# Refining a nanobody against acyl carrier protein, one design at a time

The target is acyl carrier protein from *Streptomyces misionensis*: MDRMTTEDLRQVLRETAGEDGIAVVSEETLDTSFTDLGYDSLAIMETATQLTRRFGSRLDEDELMERRTPRELLNAINHALAQAGS

The starting nanobody, numbered sequentially along its chain as the target is: QVQLVQSGGGLVQAGGSLRLSCAASVRISDFFFMGWYRQAPGKQRELVADILRSGSTMYADSGKGRFTISRDNAKNTVYLQMNRLKPEDTAVYYCHAVLKADRSNQAWGQGTQVTVSS

This is the structural model for those sequences.
């Protein structure tokens, strides 16, 4: 996978955090903070761990945890994938 | 094996302040992140605030603008300063820490009751 889409991110977040009490990540909520969407740091950590397992050392879990919105997280992932591409 | 020991809770009137403390048995600079959760009777445990290894902080809406998370690495202690307390802040508050980005490497404090009277 050379890039991640909004739908890809939505699926990963749904898989790791579930649906209980959490607002949907969509094109309309990309700029809403994770805490406002109902994600806690454990949910974001599990998402970051799954992404790191999927994409390997190209991703840094500490850097992913610093992202506060879905857009920031998506951009960080795609930036890392673009730099490691071959 | 990591132990988190909490202090600083109690009864306070509305509008008052409390500072919760959480002392760790190991160096807190080694933690991936630390934070505070709370649980009111009949409700799910909810995030209050987190502080990442970098020092970045995150706050839930319920305490944003009134609560401040901080840490003192020399004392191995994380704090939650709670100002302008409301009866709705009444809950058991739990300190939480994650040593590595791995759910199995986490610790919870024993909980401290905060009761805010009107």
């Amino acid at each position: 996978m050379d890039r991640m889409t909004t739908e890809d991110l939505r699926q990963v977040l749904r898989e790791t955090a579930g649906e209980d009490g959490i607002a949907v990540v969509s094109e309309e909520t990309l700029d809403t903070s994770f805490t406002d969407l109902g994600y806690d740091s454990l949910a974001i950590m599990e998402t970051a761990t799954q992404l790191t397992r999927r994409f390997g050392s190209r991703l840094d879990e500490d850097e992913l945890m610093e992202r506060r919105t879905p857009r920031e997280l998506l951009n960080a992932i795609n930036h890392a994938l673009a730099q490691a591409g071959s | 094996q990591v132990q988190l020991v909490q202090s600083g809770g109690g009864l306070v009137q509305a509008g008052g302040s409390l500072r919760l403390s959480c002392a760790a048995s190991v160096r807190i600079s080694d933690f991936f992140f630390m934070g505070w959760y709370r649980q009111a009777p009949g409700k799910q445990r909810e995030l209050v605030a987190d502080i990442l290894r970098s020092g970045s902080t995150m706050y839930a809406d319920s305490g944003k603008g009134r609560f401040t998370i901080s840490r003192d690495n020399a004392k191995n202690t994380v704090y939650l300063q709670m100002n302008r307390l409301k009866p709705e802040d009444t809950a058991v508050y739990y300190c939480h820490a994650v040593l590595k980005a791995d759910r199995s490497n986490q610790a919870w404090g024993q909980g401290t009751q905060v009761t805010v009277s009107s």

All structures and binding outcomes described here were computed; none was measured in an experiment.

## 1. Leu52→Pro, Thr57→Ala and Asp102→Pro

The first design made these three substitutions in the starting nanobody, which served as the reference. Together they were predicted to destabilize the complex severely, so the reference stood. In it, Leu52 in CDR2 lay against the target's Met65 and Glu66, the backbone of Thr57 hydrogen-bonded to the target's Arg68, and Asp102 in CDR3 made only slight contact with Met45. The variant could not be placed reliably on the target. Proline's rigid ring may have disturbed the loops, a possible reason rather than a demonstrated one.

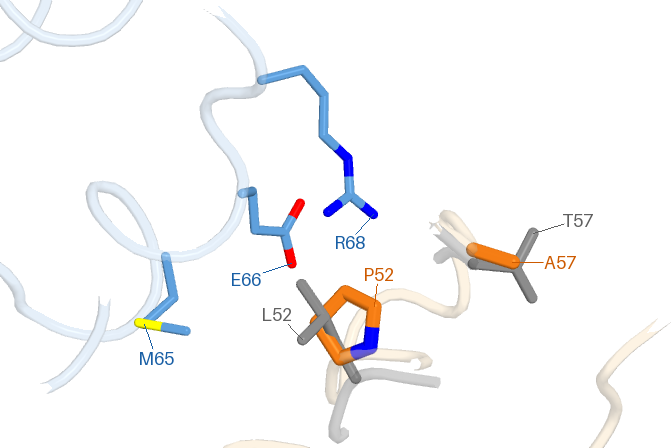
Leu52→Pro and Thr57→Ala, with old side chains in gray, new ones in orange, and the target's Met65, Glu66 and Arg68 in blue. Here and below, any dashes link polar atoms that lie close in one sampled model; the text counts only contacts that most of the models share.

## 2. Arg53→Leu, Ser54→Asn and Arg103→Glu

Computed binding went down sharply with this trio, and the reference was kept. Arg53 in CDR2 had formed a salt bridge with the target's Asp62, its neighbor Ser54 a hydrogen bond with Glu66, and Arg103 in CDR3 a salt bridge with Glu46. No trustworthy placement emerged for the variant. Two positive charges facing an acidic surface were gone, one replaced by a negative charge, which probably contributed to the loss.

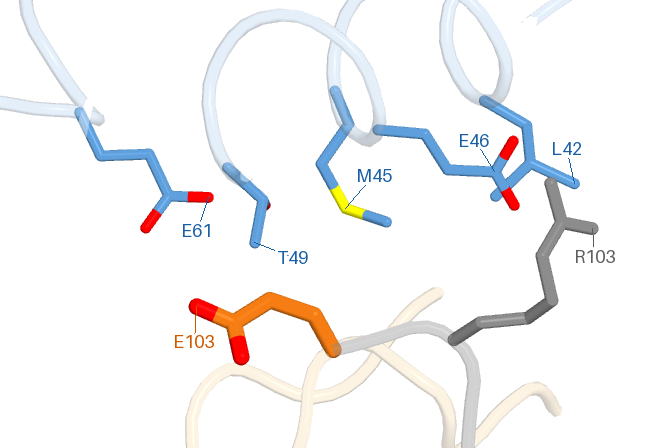
Arg103→Glu, shown with the target's Leu42, Met45, Glu46, Thr49 and Glu61.

## 3. Asp50→Asn, Ser56→Asp and Asp102→Ser

This combination was computed to be strongly unfavorable, leaving the reference unchanged. Two CDR2 side chains had made polar contacts: Asp50 hydrogen-bonded to the target's Ser41, and Ser56 to Glu66. Asp102 in CDR3 only grazed Met45. The new contacts are unknown because the predicted pose was unreliable. An aspartate at position 56 would put a negative charge where the neutral serine had met Glu66, so repulsion is a plausible factor.

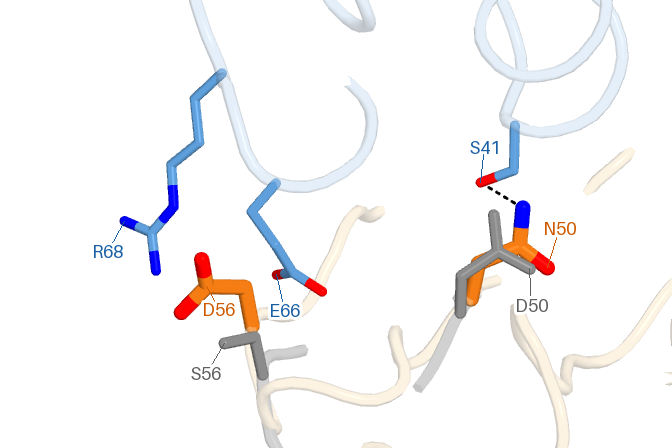
Ser56→Asp and Asp50→Asn, shown with the target's Ser41, Glu66 and Arg68.

## 4. Phe33→Pro, Ser54→Arg and Arg103→Phe

A large drop in computed binding followed these substitutions, and the design was set aside. In the reference, Phe33 in CDR1 sat among the target's Ser41, Leu42, Met45 and Met65, a largely hydrophobic patch. Ser54 hydrogen-bonded to Glu66, and Arg103 paired with Glu46. The model gave no dependable view of the replacements. Proline is smaller than phenylalanine and not aromatic, so it likely filled that patch less well.

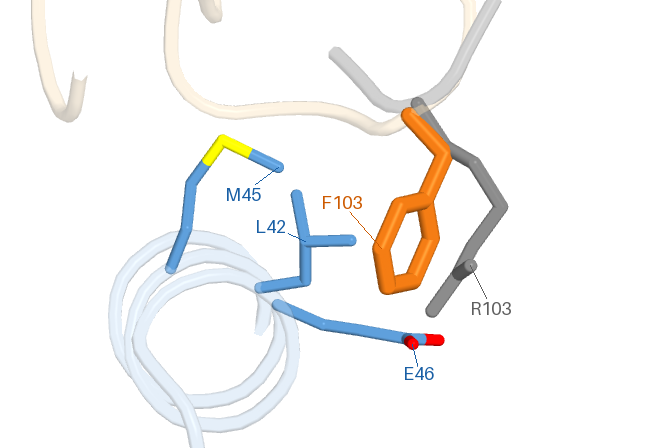
Arg103→Phe, shown with the target's Leu42, Met45 and Glu46.

## 5. Phe33→Tyr, Leu52→Met and Thr57→Arg

These changes, too, were predicted to destabilize the complex by a wide margin; the starting nanobody remained the reference. Phe33 had occupied the patch around Leu42 and Met45, Leu52 had touched Met65 and Glu66, and Thr57 had offered its backbone to Arg68. How the variant would sit is uncertain. Arginine at position 57 would add a positive charge near the target's own Arg68, which may have been unwelcome.

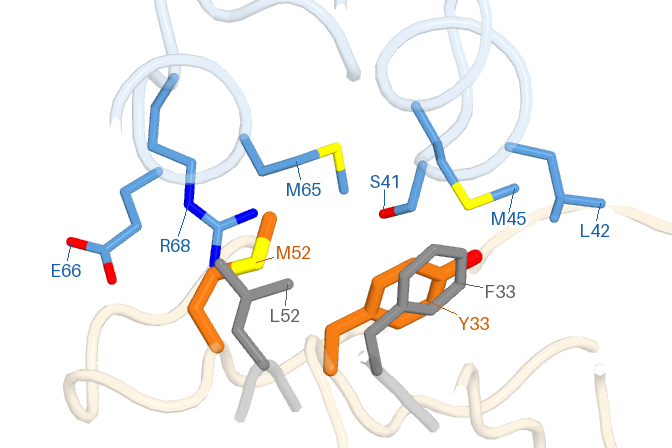
Phe33→Tyr and Leu52→Met, shown with the target's Ser41, Leu42, Met45, Met65, Glu66 and Arg68.

## 6. Leu52→Met, Ser54→Gly, Thr57→Ile and Ala101→Ile

Computed binding went down, though less drastically, and the reference was retained. This time the contacts could be read. Met52 kept Met65 and Glu66 and added Ser41, while Gly54 and Ile57 hydrogen-bonded through their backbones to Glu66 and Arg68. Ser56 also gained contacts with Glu66. In CDR3, however, Ile101 lost Ala101's contacts with Met45 and Thr49, and Arg103 lost its salt bridge with Glu46. The bulkier isoleucine may have disturbed CDR3.

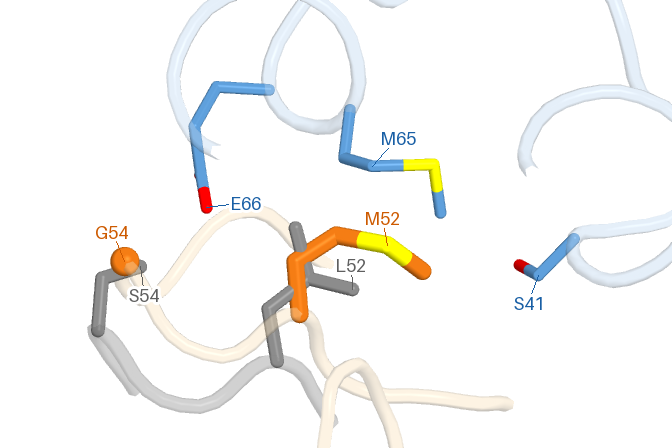
Leu52→Met and Ser54→Gly, shown with the target's Ser41, Met65 and Glu66.

## 7. Phe32→Tyr, Phe33→Glu and Leu52→Arg

The trio was computed to be unfavorable, so nothing was carried forward. Phe32 in CDR1 had rested against the target's Met45, Glu61, Asp62 and Met65; beside it, Phe33 had filled the patch around Leu42 and Met45, and Leu52 had touched Met65 and Glu66. The altered interface could not be modelled with confidence. Glutamate at position 33 would bring charge to a mostly hydrophobic site, a likely penalty.

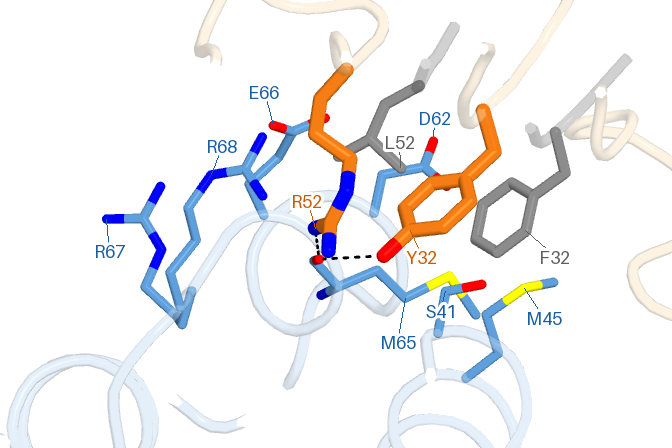
Phe32→Tyr and Leu52→Arg, shown with the target's Ser41, Met45, Asp62, Met65, Glu66, Arg67 and Arg68.

## 8. Phe33→Tyr, Asp50→Tyr, Tyr59→Asn and Arg103→Lys

Here computed binding fell heavily, and the reference did not change. Phe33 had met the hydrophobic patch, Asp50 had hydrogen-bonded to Ser41, Tyr59 at the edge of CDR2 had lightly touched Thr35, and Arg103 had paired with Glu46. The variant's own pose was too uncertain to interpret. Lysine preserves arginine's positive charge, so loss of charge at position 103 cannot account for the result.

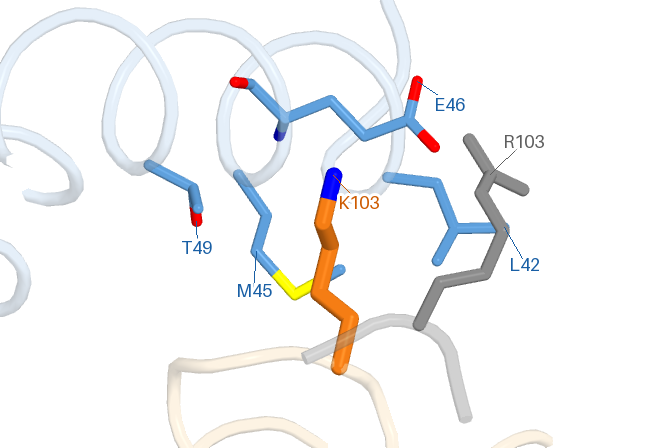
Arg103→Lys, laid onto the reference pose, with the target's Leu42, Met45, Glu46 and Thr49.

## 9. Phe33→Trp, Asp50→Ala, Ser54→Asp and Gln106→Asn

This design was predicted to destabilize the complex strongly, and the reference survived. Phe33 had fitted among Ser41, Leu42, Met45 and Met65; Asp50 and Ser54 had hydrogen-bonded to Ser41 and Glu66; Gln106 in CDR3 had scarcely met Leu42. No reliable pose shows what replaced these contacts. Alanine cannot make a side-chain hydrogen bond like the one from Asp50, which offers a partial explanation.

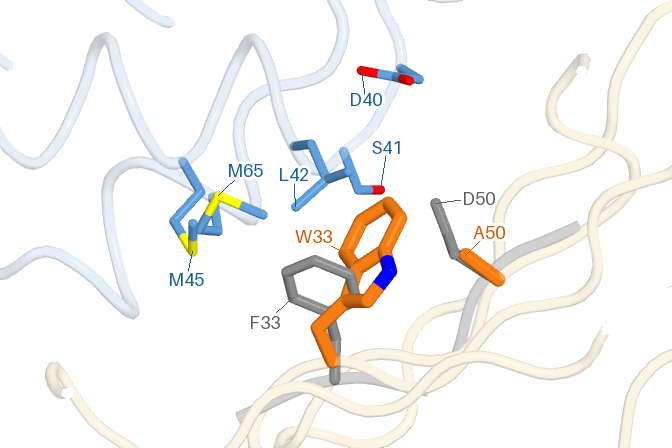
Phe33→Trp and Asp50→Ala, laid onto the reference pose, with the target's Asp40, Ser41, Leu42, Met45 and Met65.

## 10. Arg53→Glu, Ser56→Tyr, Lys100→Met and Asp102→His

Taken together, these four substitutions were computed to be highly unfavorable, and they were not kept. Arg53 had held the target's Asp62 in a salt bridge and Ser56 had hydrogen-bonded to Glu66, while Lys100 and Asp102 in CDR3 had made only minor contact with Met45. The resulting arrangement remained unclear. Glutamate at position 53 would turn attraction to Asp62 into repulsion, a probable contributor.

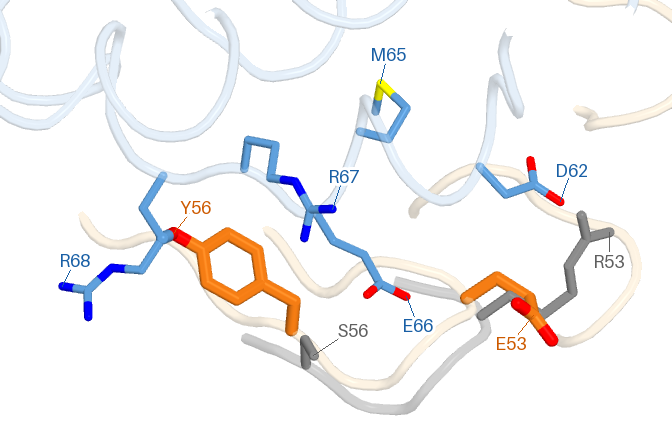
Ser56→Tyr and Arg53→Glu, shown with the target's Asp62, Met65, Glu66, Arg67 and Arg68.

## 11. Phe32→Leu and Met58→Asn

Computed binding went up, and this design became the new reference. Leu32 kept contact with the target's Met45 but gave up Phe32's contacts with Glu61, Asp62 and Met65. In CDR2, Asn58 lightly touched Thr35, Ser41 and Arg68. Elsewhere, Lys100 formed a salt bridge with Asp62, and Arg103 exchanged Glu46 for Glu61. The smaller leucine may have left room for these new charge pairs, though the two substitutions were not tested apart.

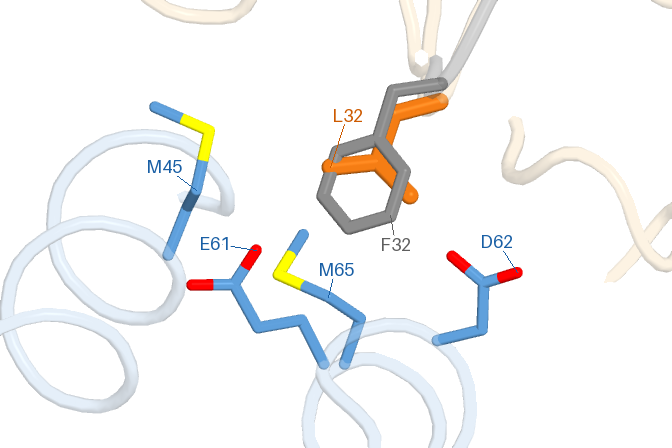
Phe32→Leu, shown with the target's Met45, Glu61, Asp62 and Met65.

## 12. Met34→Ile, Ser56→Arg, Thr57→Ile and Tyr59→Leu

The set was predicted to stabilize the complex further and was carried forward as the reference. Arg56 replaced a single hydrogen bond with a salt bridge to the target's Glu66 and side-chain hydrogen bonds to the backbone of Met65 and Glu66, despite lying near the like-charged Arg68. Ile57 lost the backbone bond to Arg68, Leu59 still just touched Thr35, and Ile34 had no steady contact. Asn58 now hydrogen-bonded to Ser41. Arginine's charge suits Glu66, a likely part of the gain.

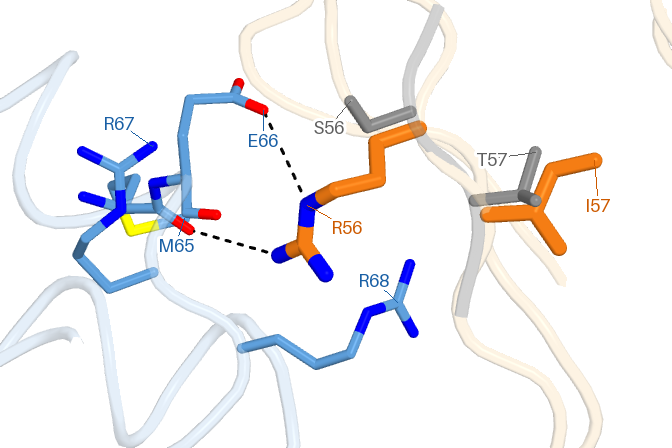
Ser56→Arg and Thr57→Ile, shown with the target's Met65, Glu66, Arg67 and Arg68.

## 13. Phe33→Gln, Lys100→Arg and Arg103→Tyr

Computed binding went down, so the reference held. The whole pose shifted. Gln33 swapped Phe33's hydrophobic contacts for hydrogen bonds to Asp40 and to the backbone of Ser41 and Leu42. Tyr103 met Asp40 and Leu42, giving up Arg103's salt bridges with Glu61 and Asp62, while Arg100 made no steady contact. Leu32 also lost Met45 and Met65. The new polar contacts apparently did not make up for the lost hydrophobic and charged ones.

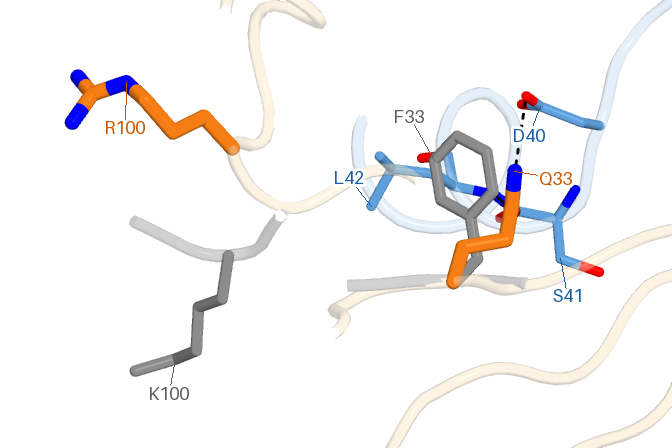
Phe33→Gln and Lys100→Arg, with the old binder laid onto the new pose and the target's Asp40, Ser41 and Leu42.

## 14. Asp50→Ser, Leu52→His, Arg56→His and Lys100→Asn

These substitutions were computed to be very unfavorable, and the reference went on unaltered. Asp50 had bonded to Ser41, Leu52 had lain against Met65 and Glu66, and Arg56 had gripped Glu66 and nearby backbone. Lys100 had only brushed Asp62. The model could not settle on a placement for the variant. Histidine carries a weaker positive charge than arginine near neutral pH, so a poorer match to Glu66 is one possible cause.

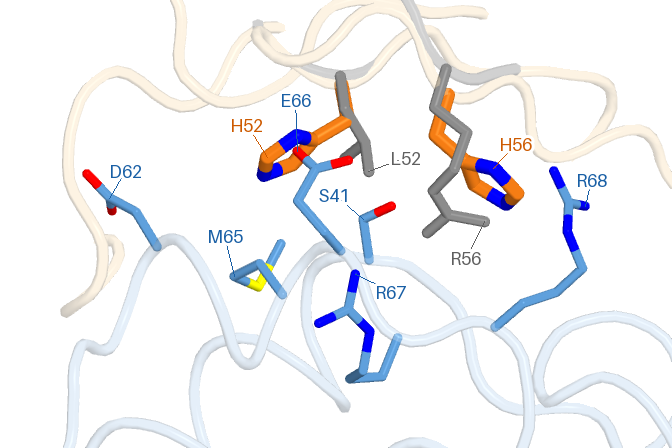
Arg56→His and Leu52→His, laid onto the reference pose, with the target's Ser41, Asp62, Met65, Glu66, Arg67 and Arg68.

## 15. Phe33→Asp, Arg56→Trp and Ile57→Tyr

The combination was predicted to destabilize the complex, and it was dropped. Again the pose moved. Asp33 reached the backbone of Leu42 but lay near the target's Asp40, as did the binder's Asp50. Trp56 rested on Ser41, Ile44, Met65 and Arg68 without Arg56's salt bridge to Glu66, and Tyr57 added only light contacts. Negative charges crowding Asp40 probably worked against this arrangement.

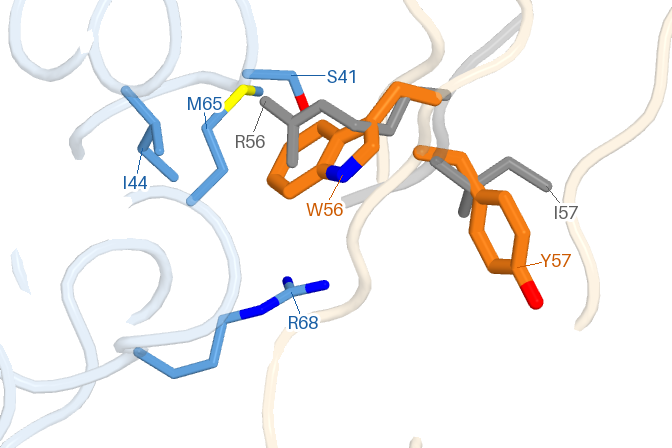
Arg56→Trp and Ile57→Tyr, with the old binder laid onto the new pose and the target's Ser41, Ile44, Met65 and Arg68.

## 16. Ile28→Leu, Leu99→Asp and Lys100→Asp

This trio was computed to be favorable and replaced the reference. Leu28 in CDR1 and Asp99 in CDR3 had no steady contact with the target, as before the change. Asp100 sat near the target's Asp62, normally an unhelpful pairing of like charges. Arg56 gained a hydrogen bond to the backbone of Arg67, but some contacts from Leu32, Leu52 and Arg103 disappeared. The contacts alone do not explain the improvement.

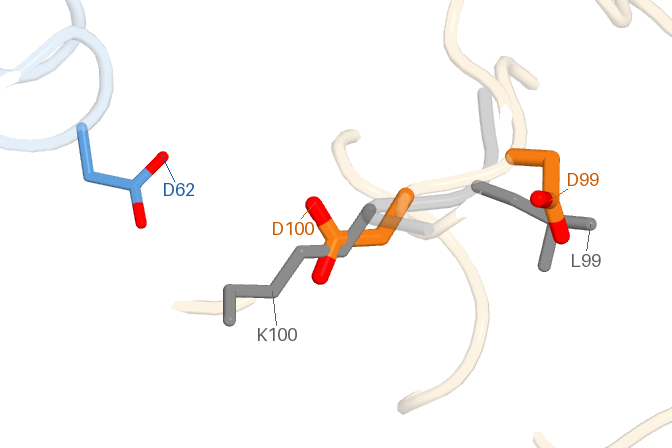
Lys100→Asp and Leu99→Asp, shown with the target's Asp62.

## 17. Phe33→Met, Asn58→Ala, Leu59→Ser and Arg103→Ile

Computed binding went down steeply, and the reference stayed in place. Phe33 had filled the hydrophobic patch, Asn58 had hydrogen-bonded to Thr35 and Ser41, Leu59 had lightly touched Thr35, and Arg103 had formed salt bridges with Glu61 and Asp62. The variant's interface could not be resolved. Isoleucine has no charge to offer those two acids, which may account for some of the loss.

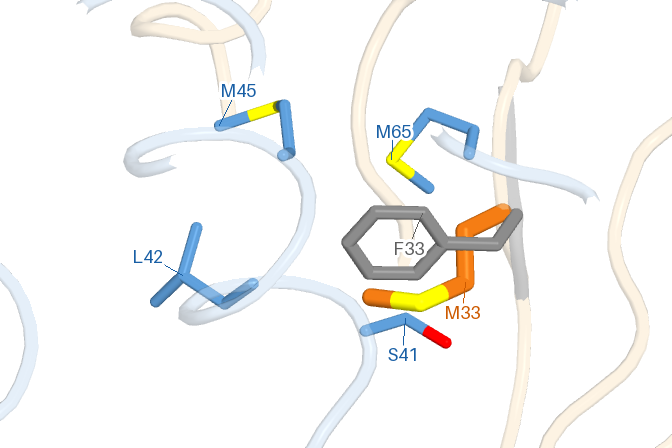
Phe33→Met, laid onto the reference pose, with the target's Ser41, Leu42, Met45 and Met65.

## 18. Leu32→Phe, Leu52→Met, Arg53→Thr and Asn58→Gln

The last design was predicted to destabilize the complex greatly, so its substitutions were rejected. Leu32 had contacted Met45, Leu52 had lightly touched Ser41, Met65 and Glu66, Arg53 had paired with Asp62, and Asn58 had hydrogen-bonded to Thr35 and Ser41. No firm pose was available for comparison. Threonine is uncharged and cannot replace Arg53's salt bridge, a reasonable but incomplete explanation.

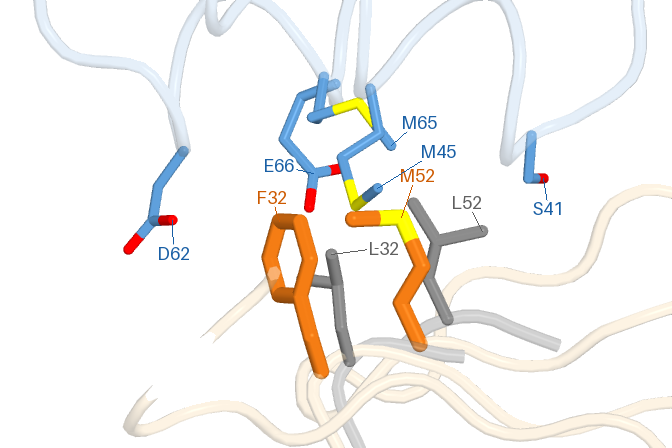
Leu32→Phe and Leu52→Met, shown with the target's Ser41, Met45, Asp62, Met65 and Glu66.

## The final design

The best design overall was the sixteenth, which combined the substitutions of designs 11, 12 and 16. Its computed binding was far better than that of the starting nanobody, with moderate confidence in the modelled interface: QVQLVQSGGGLVQAGGSLRLSCAASVRLSDFLFIGWYRQAPGKQRELVADILRSGRINLADSGKGRFTISRDNAKNTVYLQMNRLKPEDTAVYYCHAVDDADRSNQAWGQGTQVTVSS

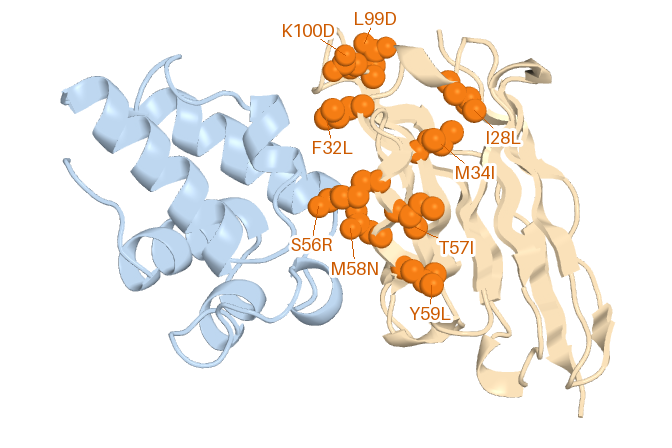
The whole final complex, with the target in pale blue, the binder in pale orange, and side chains that differ from the start as orange spheres.

## What this target wants from a binder

The predictions favor a hydrophobic center surrounded by well-matched polar and charged contacts. Because substitutions were always tested in groups, these lessons concern patterns, not proven effects of single residues.

At position 33, phenylalanine suits the patch formed by the target's Ser41, Leu42, Met45 and Met65. Every design that replaced it scored worse, whether the newcomer was aromatic, aliphatic, polar or acidic. Position 32 also faces Met45; leucine appeared in the improved designs, while tyrosine and a return to phenylalanine appeared in poorer ones. Leucine at position 52 is a sensible choice to keep, since no design that changed it improved.

Around that center, the target's acidic residues favor positive partners. Arg53 pairs with Asp62, Arg56 with Glu66, and Arg103 with Glu61 and Asp62. All replacements of Arg53 and Arg103 came in losing groups, even lysine at 103, so charge alone may not be enough. Asp50 and Asn58 supply smaller polar contacts to Ser41, with Asn58 also reaching Thr35, and designs that altered either of these pairings fared worse.

The predictions advise against placing acidic side chains opposite Glu66 or Asp62, or polar and charged ones in the Phe33 patch. Asp100 is a caution against making that rule absolute: it lies near Asp62 in the best design, for reasons the contacts do not reveal. Proline in the binding loops also appeared only in poor designs, though always with other changes.